Substitutions in an antibody Fv against a dehydratase

The antibody Fv covered a patch of the dehydratase made of several strands and their neighbouring loops, a surface rich in threonine and arginine. The structures and binding outcomes described here all came from computation, and none was measured.

Target sequence: MAGIGIKSFEEFRIGDTATFSKTITDAEITLFAAVSGDHYPLHVDEEYAKTTRFGRRAAHGMLSASLLSTVQGMILQRPGGIYVEQTLHFRRPVFVGDTLTATSEVTELLPEQRRFRCKTTVVNQRGEVVVDGQALLQKDER

Starting Fv: VH: QVQLQQSGAELVRPGTSVKVSCKASGYDFIFDTTEWIKQRPGQGLEWIGVIDFDDGETNYNEKFRVKATLTADKSSSTAYMQLSSLTSDDSAVYFCARGAAEYWGQGTLVTVSA VL: DIVMTQAAPSVPVTPGESVSISCRSSKSLLSKSRVIVLFWFLQRPGQSPQVLIYRTSDRESGVPDRFSGSGSGTAFTLRISRVEAEDVGVYYCMQNVLDRYTFGSGTRLEIK

In silico complex, binder last:
């Protein structure tokens, strides 16, 4: 039932929520490094990562946050909208094999600008918060 | 490899305060939280609260909001829990835990005796 | 608040047999959170608790495959097959919701 019909701004309600889950594999990290240009050895070099306090390769913090793009653009807004602002607090590392669930909940409506705010979180398979923050989104007529 | 070492047993008087420490060693410390759990003799586990080492943000079980104060010192990798206005109901073993309860301290016995 | 109920405070078992331990969560206290992770712990006498199961059915590293978890919604079960003497202790369920823990009351496994 998700994604039924184009959602107009007037259909958003405080408390509306959306979620998206994804397991972070070697492929996700490698592709994100390529797309972002961030090849810092913590993410891509197992021998280097073993020497750090993480002890193994960690996913980019921004990779974890990127799941919010799917939540906002594809699921909550069905689809569409403009991402205006996103705050991010990186709470915990993410490793290969972790399953992340990104969640967005509408907390405020701003009708004059056709904008709305969301509380956003990303949690791992153990229920630990890895990223939290807030988003500001805009839904134009189309 | 991750170890949580808690401070030793405490024998204290009613109406006073006590501070329990939990020192972490091993990797994966810099962006983690410490949870605190109470267990009275012969009874179950009761969550007290959590503290985030990065910004000191806390979240408490409402039952303990006035009783417990959680703090942390990044430089020593040590979390602290202070219990105030002690009564006999506060006599218990107190655990710290990390990694979504993957790692537990050995427990600190607090005995409140008149 | 969420209440986690373990209806049986103790369960007797004969070594080599199987046993199931039940856990139920309160719907009236479950928040609007949609990310809920269920754990099972064992606390042996004189020891700190240890994780056996997370995410309802996933075994923690090093936990034997004779421990299995199942359930959905508000009802969850830990099954222990071929019980051994070392399995004696108290078993707790727990929900982790955004770093808040809610423990069940505990079920003691006792050898007959």
């Amino acid at each position: 039932m998700a994604g039924i019909g184009i959602k107009s701004f007037e259909e958003f309600r405080i408390g509306d929520t959306a979620t998206f889950s994804k397991t972070i594999t070697d492929a996700e990290i490698t592709l994100f490094a390529a797309v972002s240009g961030d090849h810092y050895p913590l993410h891509v070099d197992e021998e280097y990562a073993k020497t750090t306090r993480f002890g193994r390769r960690a996913a980019h913090g921004m990779l974890s946050a990127s799941l919010l793009s799917t939540v906002q653009g594809m699921i909550l807004q069905r689809p569409g909208g403009i991402y205006v602002e996103q705050t991010l607090h990186f709470r915990r590392p993410v490793f290969v094999g972790d399953t992340l669930t990104a969640t967005s909940e509408v907390t405020e409506l701003l009708p004059e600008q056709r904008r709305f705010r969301c509380k956003t979180t990303v949690v791992n398979q153990r229920g630990e918060v890895v990223v939290d923050g807030q988003a500001l989104l805009q839904k134009d007529e189309r | 490899q991750v170890q949580l070492q808690q401070s030793g047993a405490e024998l204290v008087r009613p109406g006073t305060s006590v501070k329990v420490s939990c020192k972490a060693s091993g990797y994966d410390f810099i962006f983690d939280t410490t949870e605190w759990i109470k267990q009275r003799p012969g009874q179950g586990l009761e969550w007290i609260g959590v503290i985030d080492f990065d910004d000191g943000e806390t979240n408490y079980n409402e039952k303990f909001r006035v009783k417990a104060t959680l703090t942390a010192d990044k430089s020593s990798s040590t979390a602290y829990m202070q219990l105030s206005s002690l009564t006999s109901d506060d006599s218990a073993v107190y655990f710290c835990a990390r990694g979504a309860a993957e790692y537990w301290g050995q427990g600190t016995l607090v005995t409140v005796s008149a | 608040d969420i209440v986690m109920t373990q209806a049986a405070p103790s369960v007797p078992v004969t070594p080599g047999e199987s046993v199931s331990i039940s856990c139920r969560s309160s719907k009236s206290l479950l928040s609007k959170s949609r990310v809920i992770v269920l754990f099972w712990f064992l606390q042996r006498p004189g020891q700190s608790p240890q994780v056996l199961i997370y995410r309802t059915s996933d075994r923690e590293s090093g936990v034997p495959d004779r421990f299995s978890g199942s359930g959905s919604g508000t009802a969850f079960t830990l099954r222990i097959s071929r019980v051994e003497a070392e399995d004696v202790g108290v078993y707790y369920c727990m929900q982790n919701v955004l770093d808040r823990y809610t423990f069940g009351s505990g079920t003691r496994l006792e050898i007959k």

Binder residues are marked HC (heavy chain) or LC (light chain), and unmarked residues belong to the target. Numbering runs sequentially along each chain and follows no antibody scheme. Each step made its substitutions in the parent, the best design up to that point.

Step 1 was HC F31D + E102Q, and the variant's predicted hold on the target was firmer than the parent's. In CDR-H1, HC Phe31 had only brushed Phe90 through Pro93, and the aspartate just grazed Arg53. In CDR-H3, HC Gln102 packed against Arg126, which the glutamate had hardly reached. LC Tyr54 also settled against Arg126, while HC Gly99 lost its backbone hydrogen bond there. Better packing around that arginine may have helped, though neither substitution was tested alone. This variant became the parent.

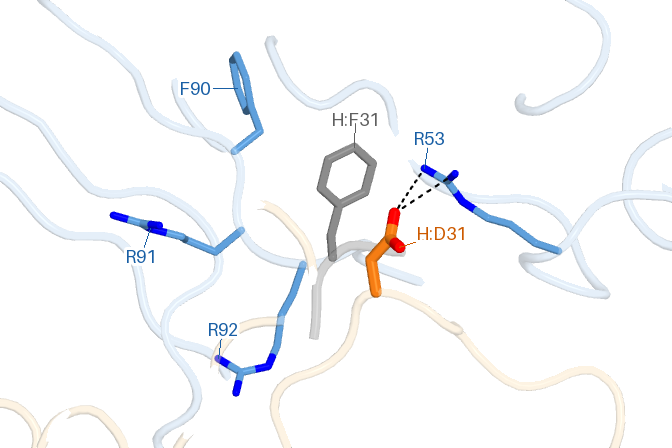
HC F31D near target Arg53, Phe90, Arg91 and Arg92, with the old side chain in gray, the new one in orange and target residues in blue. Throughout, dashed lines are the polar contacts of just the one model drawn; some don't hold up in repeat predictions, and the text doesn't count them.

Step 2, HC F29M + LC D99S, was predicted to lose much affinity. HC Phe29 had rested against Phe54, Arg92 and Pro93, and LC Asp99 in CDR-L3 had formed a salt bridge with Arg92. The variant could not be placed reliably on the target, so its contacts were unknown. Giving up an aromatic ring and a negative charge around the same arginine was a plausible cause. The parent stayed.

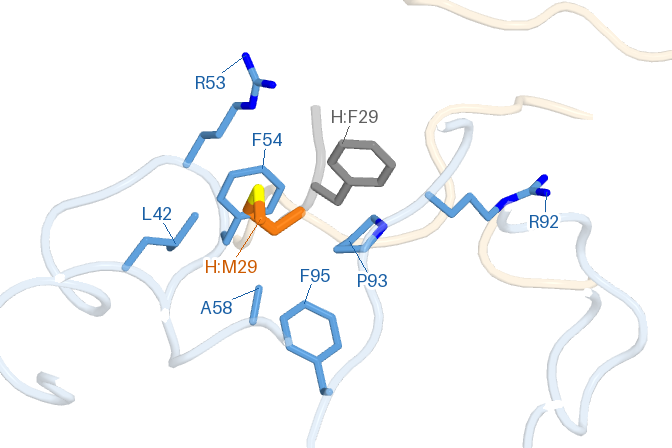
HC F29M, laid onto the parent's pose, near target Phe54, Arg92 and Pro93.

In step 3, HC T33D + LC S33H + V35M produced far looser predicted binding and was discarded. HC Thr33 had hydrogen-bonded to Arg92. In CDR-L1, LC Ser33 had lain against Thr17, and LC Val35 against Thr101 and Val123. No dependable pose emerged, leaving the cause open. An aspartate might seem a natural partner for Arg92, but it did not rescue this combination.

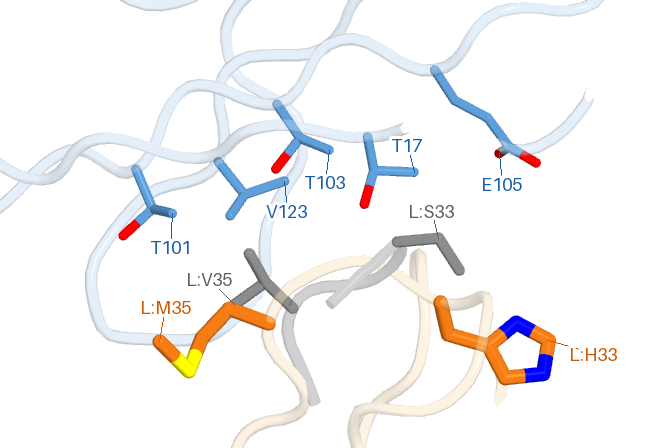
LC V35M and LC S33H near target Thr17, Thr101 and Val123.

After step 4, HC D28N + D31F, the binder was expected to hold on about as tightly as the parent. HC Asn28 packed against Arg53, which the aspartate had only skimmed. The restored HC Phe31 lightly touched Arg91 and Arg92, in place of the aspartate's faint contact with Arg53. Either these marginal contacts mattered little or their effects cancelled. The parent was kept.

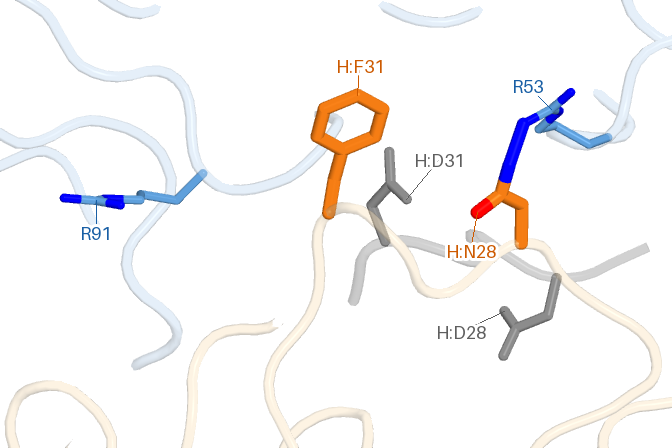
HC D31F and HC D28N near target Arg53 and Arg91.

Step 5, HC D54Y + D55Y + LC V37Y, gave a firmer modelled hold than the parent's. In CDR-H2, HC Asp54 had scarcely met Phe90, whereas the tyrosine packed and hydrogen-bonded with Arg53. HC Tyr55 traded the aspartate's salt bridge to Arg91 for packing against His89 and Arg91 and a hydrogen bond to the Phe90 backbone. LC Tyr37 kept the valine's contacts with Arg126 and Gly127, extended over Val123 and Gln125, and hydrogen-bonded to Thr101.

Nearby, LC Asn96 gained a hydrogen bond to the Gly127 backbone and LC Asp99 packed against Val129. LC Val35 drew away from Thr101 and Val123, and HC Phe29 from Pro93. Tyrosine probably suited these sites because its ring can cover a shallow surface while its hydroxyl finds a polar partner. The substitutions shared the credit, and all were carried forward.

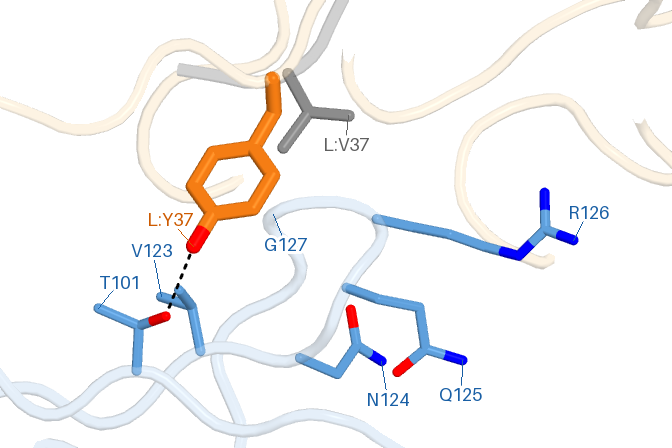
LC V37Y against target Thr101 and Val123 through Gly127.

Step 6, HC Y27V + D32S + LC R55H, was predicted to cost a great deal of affinity. HC Tyr27 had been lightly touching Lys50 and Gly55, and HC Asp32 had been at the edge of Arg91 and Arg92. Neither replacement kept a lasting contact. In CDR-L2, LC His55 hardly reached Gln125, against which the longer arginine had packed. These modest changes did not fully explain so large a drop, and the parent stayed.

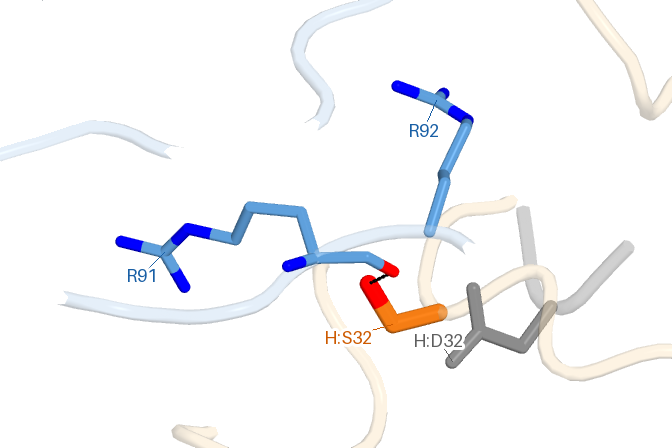
HC D32S near target Arg91 and Arg92.

In step 7, LC S33H + Y37L produced much looser computed binding and was dropped. LC Ser33 had made only slight contact with Thr17, while LC Tyr37 had spanned Thr101, Val123 and the Gln125 to Gly127 loop. The variant had no trustworthy pose. Leucine lacks both the flat ring and the hydroxyl, which made it the likelier culprit.

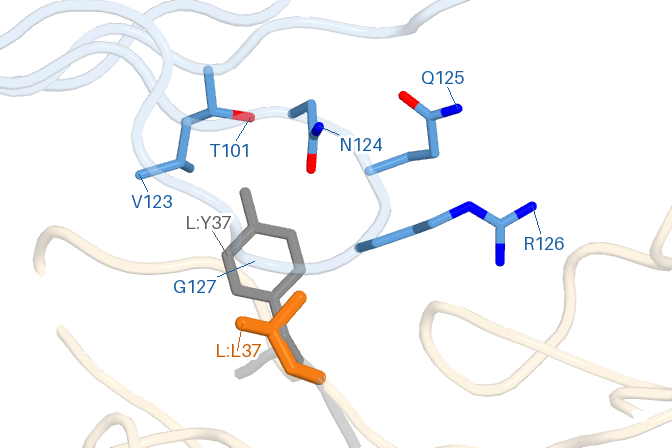
LC Y37L near target Thr101, Val123 and Gln125 through Gly127.

After step 8, LC K32R + L98W, the binder was modelled as holding on more loosely than the parent. LC Lys32 had grazed Gly15, and the arginine was similarly tentative near Thr17, Thr19 and Thr103. LC Trp98 kept the leucine's contact with Val129 but exchanged Thr121 for Val123. Meanwhile HC Asp28 gained packing and a salt bridge with Arg53 as HC Ile30 left it. The bulky indole may have fitted the strands less well than leucine. Neither substitution was retained.

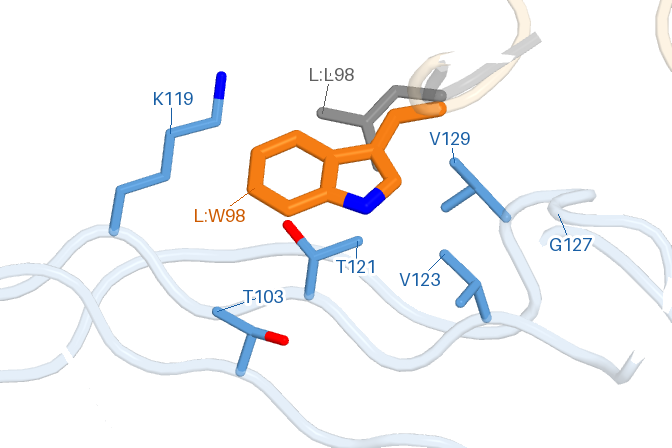
LC L98W near target Thr121, Val123 and Val129.

Step 9, LC K32Q + N96H, left the predicted hold looser than the parent's. LC Gln32 made no persistent contact. LC His96 still hydrogen-bonded to the Arg126 backbone and packed against Gly127, now also Glu128, but it lacked the asparagine's bond to the Gly127 backbone. LC Val35 regained Thr101 and LC Tyr37 bonded to the Asn124 backbone. Packing was lost between HC Thr33 and Arg92, HC Gln102 and Arg126, and LC Asp99 and Val129. The small amide probably matched the loop backbone better than a ring did. The parent stayed.

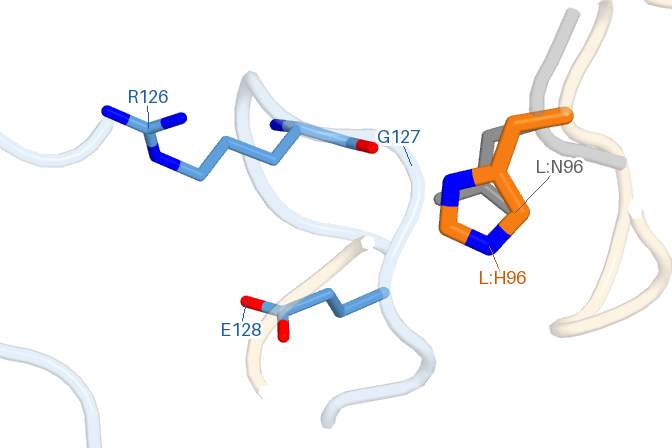
LC N96H beside target Arg126, Gly127 and Glu128.

Step 10, HC A100Y + LC V35Q + D99V, was expected to lose much of the parent's affinity. HC Ala100 had sat against Arg126 and Glu128, with a backbone hydrogen bond to the latter. LC Asp99 had paired with Arg92 and both packed and hydrogen-bonded with Val129, while LC Val35 had only skimmed Thr101. No credible pose was found. Crowding by the tyrosine or loss of the acid could each have been responsible, and the variant was set aside.

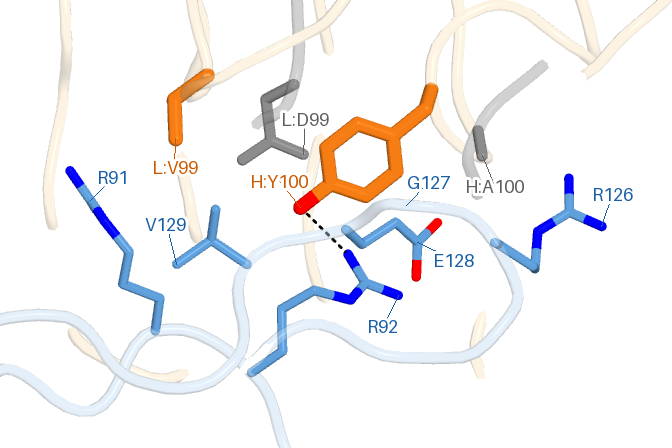
HC A100Y and LC D99V near target Arg92, Arg126, Glu128 and Val129.

In step 11, LC Y37I + R55S produced far looser predicted binding. LC Ile37 kept none of the tyrosine's contacts, and LC Ser55 only brushed Gln125. LC Asn96 also lost its bond to Gly127 and LC Asp99 its packing against Val129, both of which had arrived with the tyrosines. The shorter side chains apparently left this loop poorly supported. The parent was unchanged.

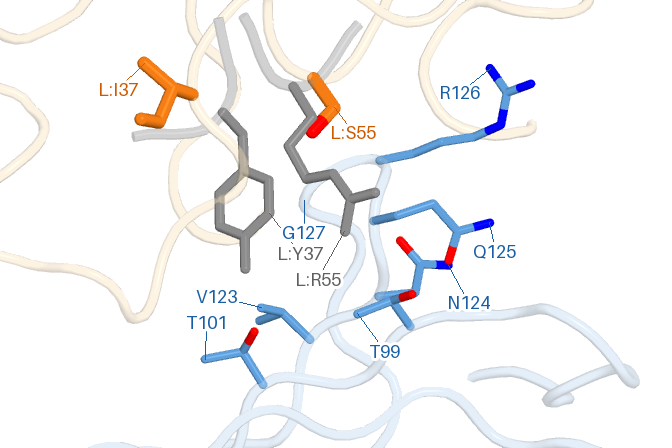
LC Y37I and LC R55S near target Thr101 and Val123 through Gly127.

After step 12, HC Y55G + LC Y37N, the computed grip was far looser than the parent's. The change removed the ring lying against His89 and Arg91 and the ring covering Val123 and Gln125 to Gly127, along with both hydroxyls. The variant could not be positioned with confidence. Glycine offers no side chain and asparagine little reach, so lost coverage was a reasonable inference. The parent stayed.

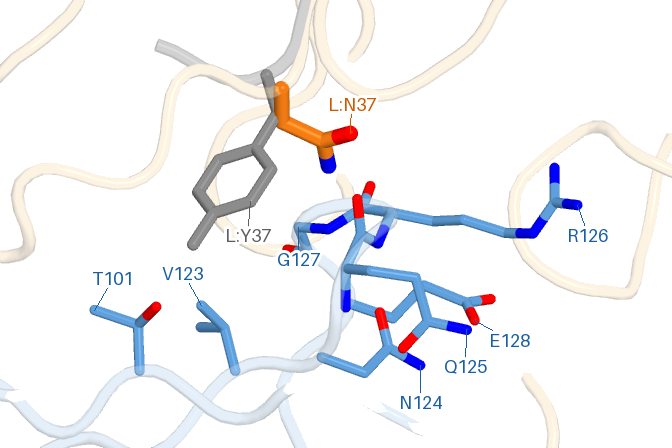
LC Y37N, laid onto the parent's pose, near target Thr101, Val123 and Gln125 through Gly127.

Step 13, HC T34M + LC S33H, gave a firmer predicted hold than the parent's. HC residue 34 had no stable target contact before or after, so any effect there was presumably indirect. LC His33 made a backbone hydrogen bond with Thr19, replacing the serine's slight touch on Thr17. HC Asp31 gained packing and a salt bridge with Arg92, while HC Thr33 stopped packing against Arg92 and HC Gln102 against Arg126. The histidine had also been present in steps 3 and 7, which suggested that those losses came from its companions or depended on context. This variant became the parent.

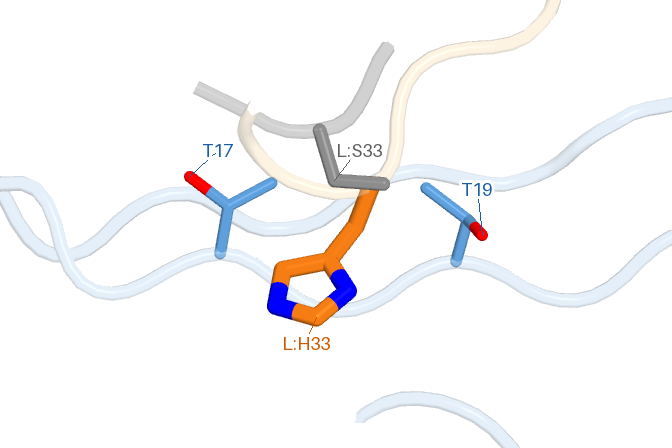
LC S33H near target Thr17 and Thr19.

Step 14, HC A101L + LC V35M, was predicted to lose affinity. HC residue 101 made no lasting target contact in either form. LC Met35 only grazed Thr101, where the valine had grazed Ser21 as well. HC Gln102 gained packing and a hydrogen bond with Arg126, and LC Asp99 bonded to the Val129 backbone, so the contacts did not account for the decline. The parent was kept.

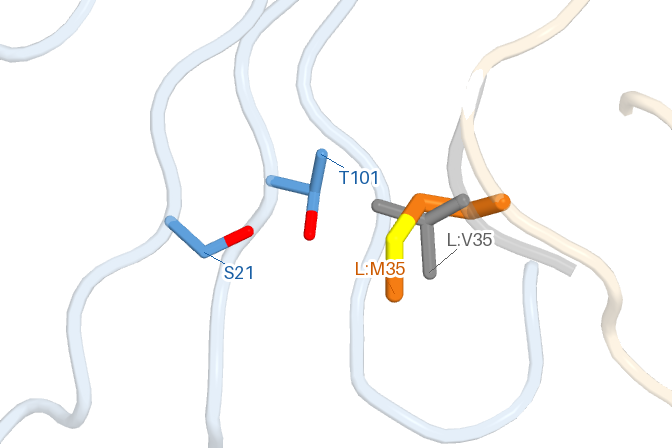
LC V35M near target Ser21 and Thr101.

The best design overall came from step 13 and carried HC F31D + T34M + D54Y + D55Y + E102Q and LC S33H + V37Y. Its predicted binding was far better than that of the starting Fv, with moderate confidence in the modelled interface.

Final Fv: VH: QVQLQQSGAELVRPGTSVKVSCKASGYDFIDDTMEWIKQRPGQGLEWIGVIDFYYGETNYNEKFRVKATLTADKSSSTAYMQLSSLTSDDSAVYFCARGAAQYWGQGTLVTVSA VL: DIVMTQAAPSVPVTPGESVSISCRSSKSLLSKHRVIYLFWFLQRPGQSPQVLIYRTSDRESGVPDRFSGSGSGTAFTLRISRVEAEDVGVYYCMQNVLDRYTFGSGTRLEIK

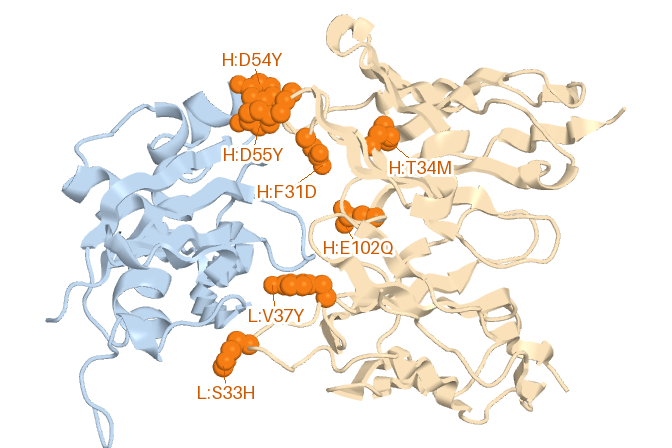
The final complex, with the target in pale blue, the binder in pale orange and side chains that differ from the start as orange spheres.

The predictions favored close coverage of the target's Gln125 to Val129 stretch. That meant a tyrosine at LC 37 reaching across to Thr101 and Val123, an asparagine at LC 96 for the loop backbone, and a long arginine at LC 55 against Gln125. Small HC Ala100 lay against Arg126 and Glu128, and LC Leu98 against Thr121 and Val129. LC Phe39, LC Tyr54 and LC Glu60 surrounded Arg126 with rings and a countercharge.

Around Arg91 and Arg92, the favored design likewise mixed acids with an aromatic ring. HC Asp52 and HC Glu57 paired with Arg91, HC Asp31 and LC Asp99 paired with Arg92, and HC Tyr55 covered His89 and Arg91. At the edges, LC His33 met Thr19 and LC Arg34 paired with Glu105. The predictions went against variants that shrank LC Tyr37, HC Tyr55 or LC Arg55, removed the acid at LC 99, or added bulk at HC 100 or LC 35, 96 or 98. Every step combined substitutions, so these preferences remained inferences about the individual positions.